Q: The target is the endodeoxyribonuclease RusA: MTTFFMPMIPPTSTHQQQGHTVDKHGVHHFYKRNNGEAEAKLAAHLMKHIPEQPYHGAVQVIVKWCYPIKAKHQDGEPYTNKPDVDNLCKALFDIMTRLHYWGDDKQIYSAVVEKYWADVPGVFVQITEAEKEELK

The starting nanobody, numbered sequentially like the target, is: ELQLVESGGGLVQAGGSLTVSCAASGDISSIAVMGWSRQAPGKERELVAEILVNGRTFYADTVKGRFTISRDNAKNTLYLQMNSLKPEDTAMYYCAAFTIVPRGVNDHWGQGTQVTVSG

All structures and binding outcomes here are computed, not measured.

What happens to predicted binding with the binder changes F58→T and D107→Q?

A: It gets much weaker. In the starting design, F58 in CDR2 rests against target P54 and H100, while D107 in CDR3 forms a salt bridge with target R98 and a backbone hydrogen bond with target K32. The mutant has no reliable pose, so neither the lost ring nor the lost charge can be singled out.

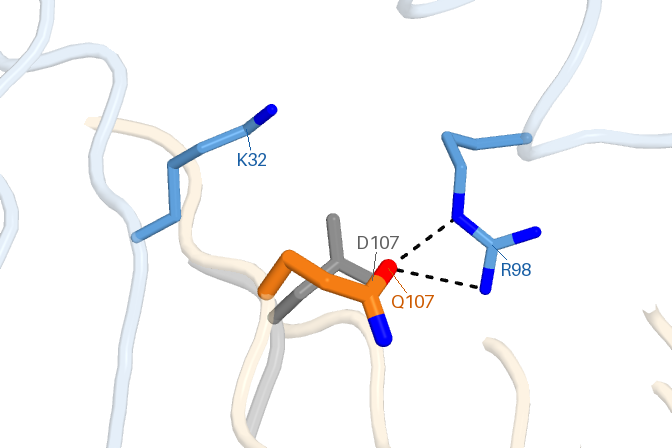
D107→Q beside target K32 and R98, with the old side chain gray, the new one orange and target residues blue. Each close-up shows one of several predicted models, with close polar atoms joined by dashes; the text follows the consensus of the predictions, so the two can differ.

Q: Would E50→D make the starting design better or worse?

A: Better, by prediction, and it becomes the template for further changes. Either acid at this CDR2 position pairs with target R98 and hydrogen-bonds to target H100. The shorter side chain may fit those partners more comfortably, though the contacts alone don't explain the gain.

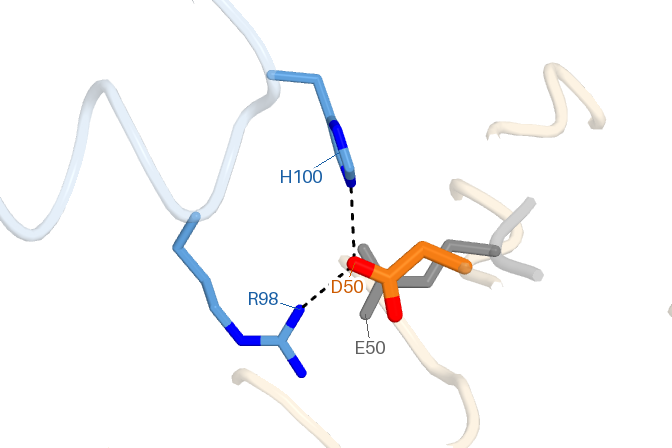
E50→D beside target R98 and H100.

Q: Should D50→I with L52→V bind worse than the template?

A: Yes, it is predicted to be far worse, with no dependable pose. Isoleucine cannot make the aspartate's salt bridge to target R98 or hydrogen bond to target H100, a plausible cost. Binder L52 only grazes target I50 and H100, but shortening it may contribute too.

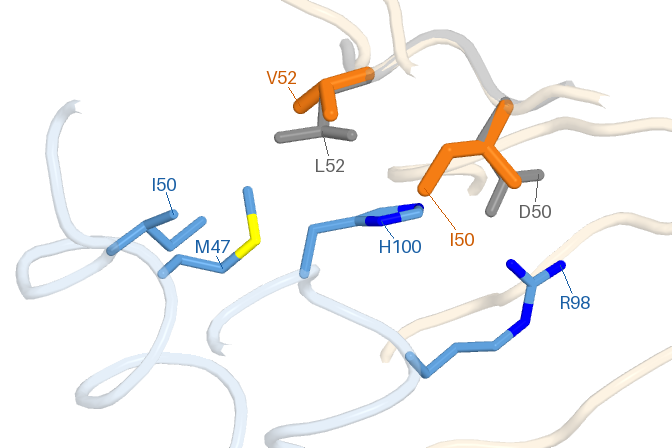
D50→I and L52→V laid onto the earlier pose, with target M47, I50, R98 and H100.

Q: What happens with L52→K and V53→I?

A: Predicted binding drops sharply. In CDR2, K52 lies against target M47 and I50, while I53 loses valine's light touch on target M47. The binder shifts, and its D50 loses the salt bridge to target R98, which may outweigh the new contacts.

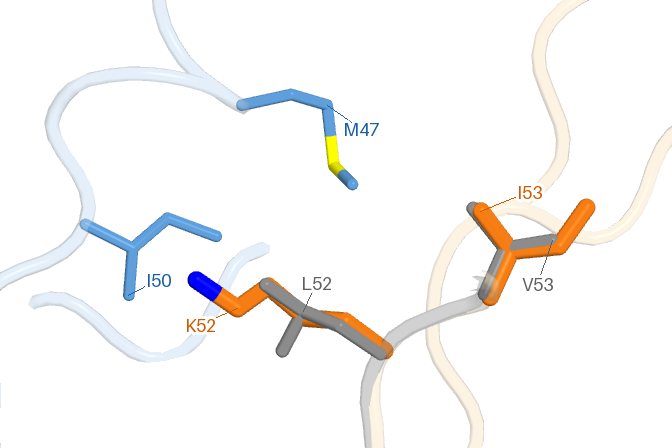
L52→K and V53→I near target M47 and I50, with the old binder laid onto the new pose.

Q: Would V105→Y help or hurt?

A: Neither, in the prediction. This CDR3 position keeps its backbone bond to target N34 and its contact with target I95. The ring also reaches target E39 and A43, but binder I100 loses target A40, so the effects may cancel. Valine stays.

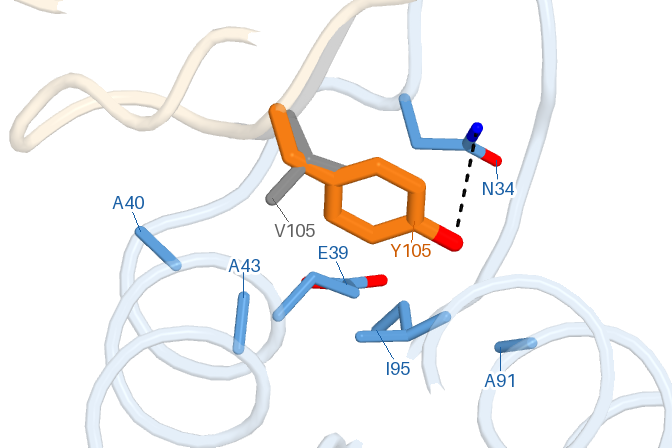
V105→Y among target N34, E39, A40, A43, A91 and I95.

Q: Should we expect F58→Y with A96→Q to fall behind the template?

A: No, it is predicted to bind better, and both changes carry forward. Y58 keeps an aromatic ring against target P54 and H100, and Q96 in CDR3, like the alanine, only brushes target R98. Binder E1 gains a salt bridge with target R33, but which change helps is unresolved.

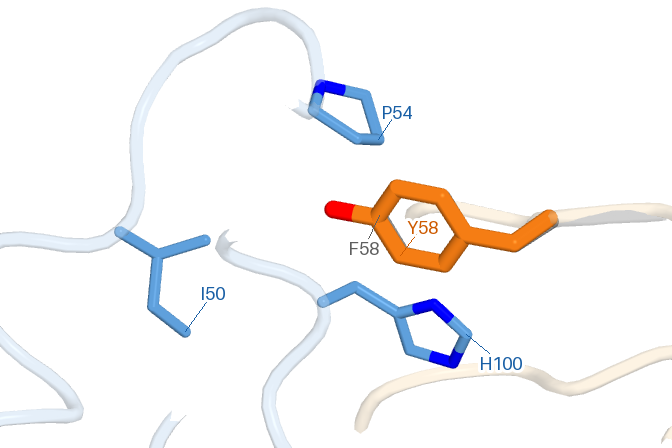
F58→Y beside target I50, P54 and H100.

Q: How does binding respond to V33→I with F98→L?

A: It is predicted to weaken. Binder F98 in CDR3 covers target I95, R98 and L99, whereas leucine reaches only the arginine. I33 in CDR1 keeps target R98 and adds L99, perhaps too little to replace the ring's coverage of this helix, though the two effects aren't separated.

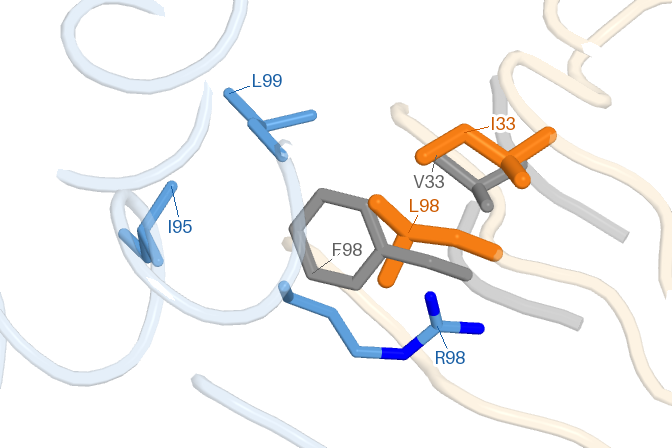
F98→L and V33→I beside target I95, R98 and L99.

Q: Would Y58→E with D107→G be better or worse?

A: Far worse, by prediction, and no trustworthy pose emerges. The mutant gives up both the ring against target P54 and H100 and the acid paired with target R98. Glycine might also loosen the backbone that bonds to target K32.

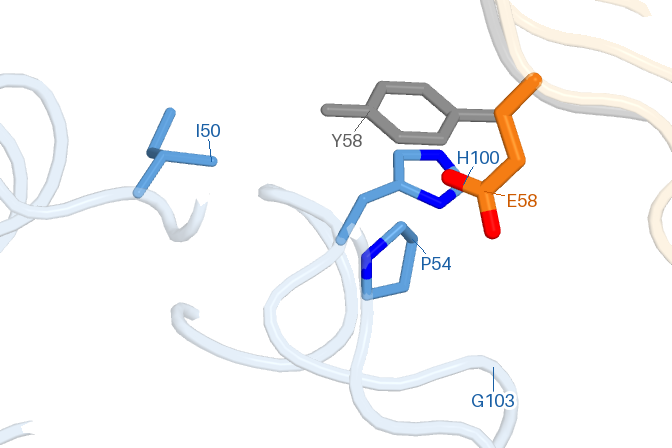
Y58→E laid onto the earlier pose, with target I50, P54, H100 and G103.

Q: Should A32→K with D107→H bind less well than the template?

A: No, modelled binding improves, and both changes join the template. Binder K32 in CDR1 meets target M47, as alanine does. H107 gives up the salt bridge but keeps the backbone bond to target K32 and lies against target K32 and R98. Binder Q96 also settles against target R98, and binder N106 hydrogen-bonds to target R33. Neither change earns sole credit, but an acid at 107 appears dispensable.

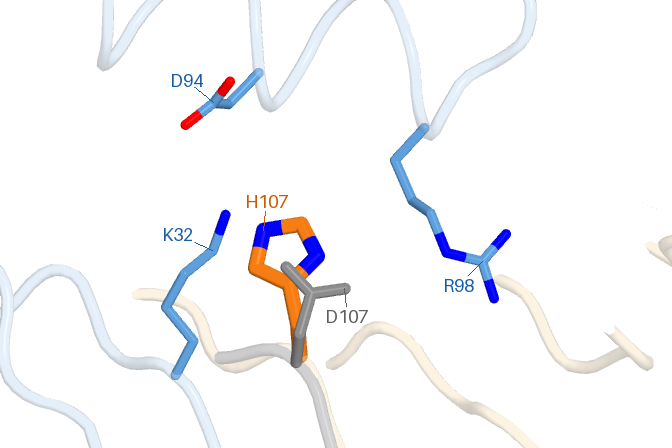
D107→H beside target K32, D94 and R98.

Q: What does R103→Q do to binding?

A: Very little, in the prediction, so arginine stays. This CDR3 residue bonds to target G36 backbone to backbone, which glutamine does too.

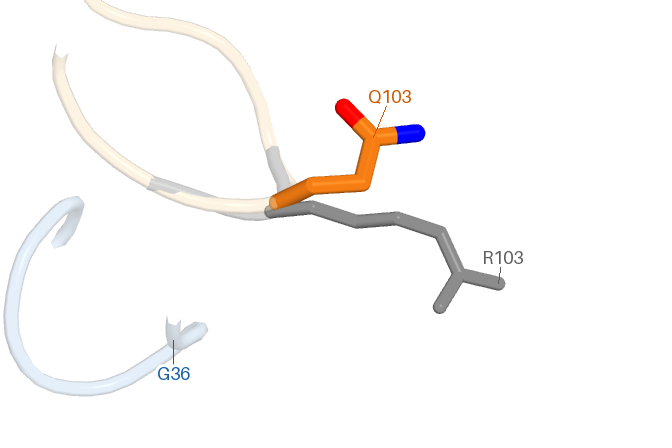
R103→Q beside target G36.

Q: Would G35→Y with I100→F strengthen or weaken binding?

A: The prediction is much weaker binding, with the pose left uncertain. In the template, G35 in CDR1 sits just within reach of target R98, and I100 in CDR3 fits against target A40 and A43 on a helix. Either added ring could crowd its site.

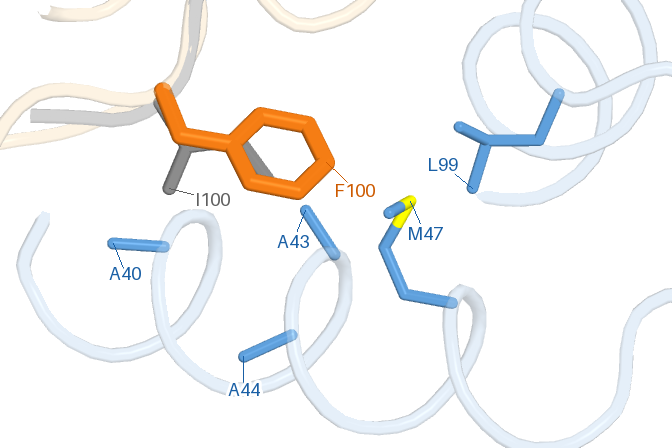
I100→F among target A40, A43, A44, M47 and L99.

Q: Should the M34→L mutant bind worse than the template?

A: No, it is expected to bind about equally, and it isn't kept. M34 in CDR1 only skims target R98 and leucine makes no lasting contact, so little seems to be at stake.

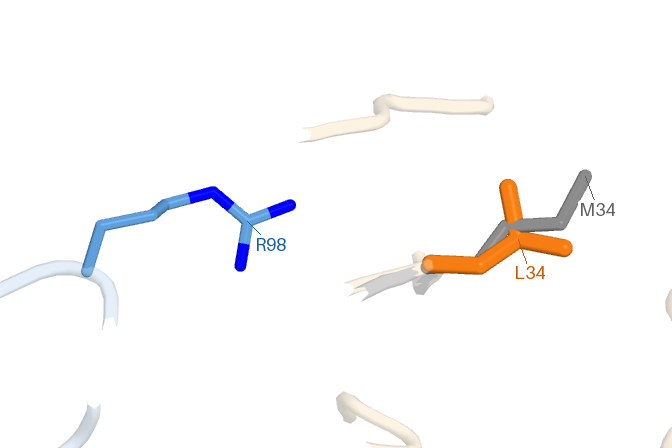
M34→L near target R98.

Q: What happens if we go with G35→E?

A: Computed binding gets far weaker. E35 forms a salt bridge with target R98, but binder D50 loses its own, and binder V33 and Q96 lose contact with that arginine. The new acid seems to compete for a residue that is already well held.

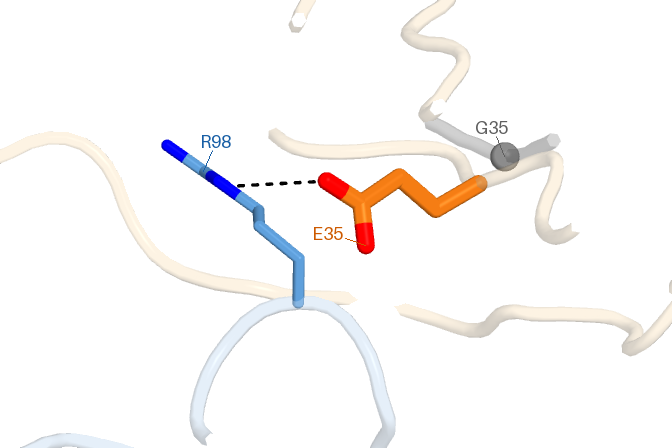
G35→E beside target R98.

Q: Would R103→G make the binder better or worse?

A: Neither, as modelled, and the template stands. The backbone bond to target G36 survives without any side chain. Together with the glutamine mutant, this suggests the main chain does the work here.

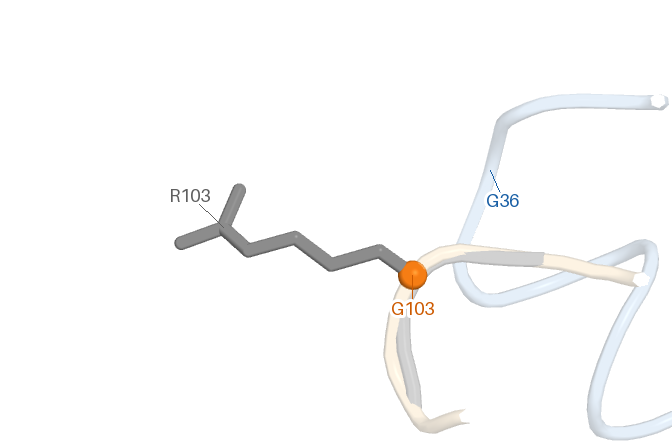
R103→G beside target G36.

Q: Is F98→S likely to bind worse than the template?

A: Yes, far worse by prediction. Serine touches and hydrogen-bonds to target R98 but loses target I95 and L99. The binder moves, and its N-terminal contacts with target H29 and R33 disappear. As the leucine mutant also hints, this site seems to need a broad hydrophobic side chain.

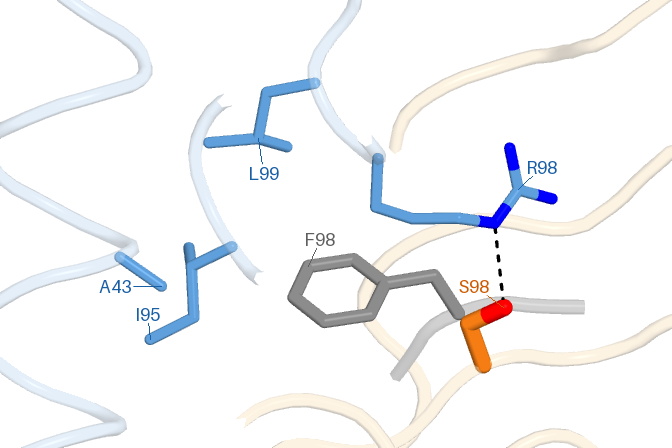
F98→S among target A43, I95, R98 and L99.

Q: What happens to binding with D50→E?

A: It is predicted to weaken, so aspartate stays. Glutamate keeps the same bonds to target R98 and H100, but binder V33 loses contact with that arginine, and gains elsewhere, such as binder I100 meeting target M47, apparently don't compensate. Both directions of this swap favor the shorter acid.

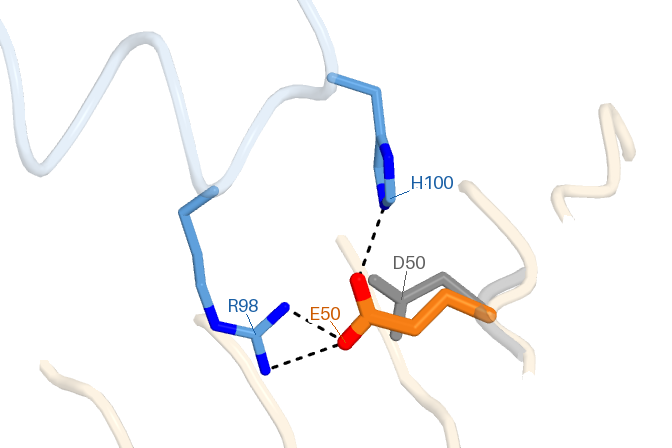
D50→E beside target R98 and H100.

Q: Which design comes out best overall?

A: The one carrying A32→K, E50→D, F58→Y, A96→Q and D107→H. It is predicted to bind far better than the start, with a confidently modelled interface.

Its sequence is: ELQLVESGGGLVQAGGSLTVSCAASGDISSIKVMGWSRQAPGKERELVADILVNGRTYYADTVKGRFTISRDNAKNTLYLQMNSLKPEDTAMYYCQAFTIVPRGVNHHWGQGTQVTVSG

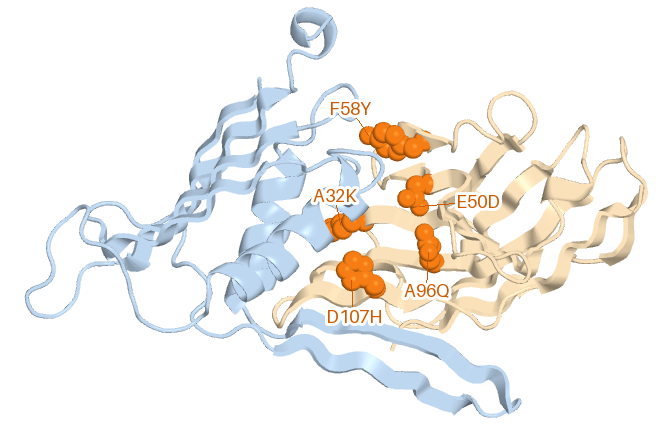
The whole final complex, with the target pale blue, the binder pale orange and side chains that differ from the start as orange spheres.

Q: What does this target want from a binder?

A: The predictions favor a binder that surrounds target R98. A short acid at binder position 50 pairs with it and bonds to target H100, while binder V33, Q96, F98 and H107 close around it. They also favor aromatic side chains at binder 98, over target I95 and L99, and probably at binder 58, against target P54 and H100. Support for binder K32, Y58, Q96 and H107 comes only from paired changes.

Binder positions 103, 105, 107 and 109 make backbone bonds to target G36, N34, K32 and F30, respectively. Side chains seem freer along this stretch: 103 accepts glutamine or glycine, and 105 accepts tyrosine.

The predictions disfavor a longer acid at binder 50, a competing acid at 35 and a small polar residue at 98. Paired changes also caution against removing the acid at 50 or the ring at 58, altering 52 and 53 together, and adding bulky rings at 35 and 100.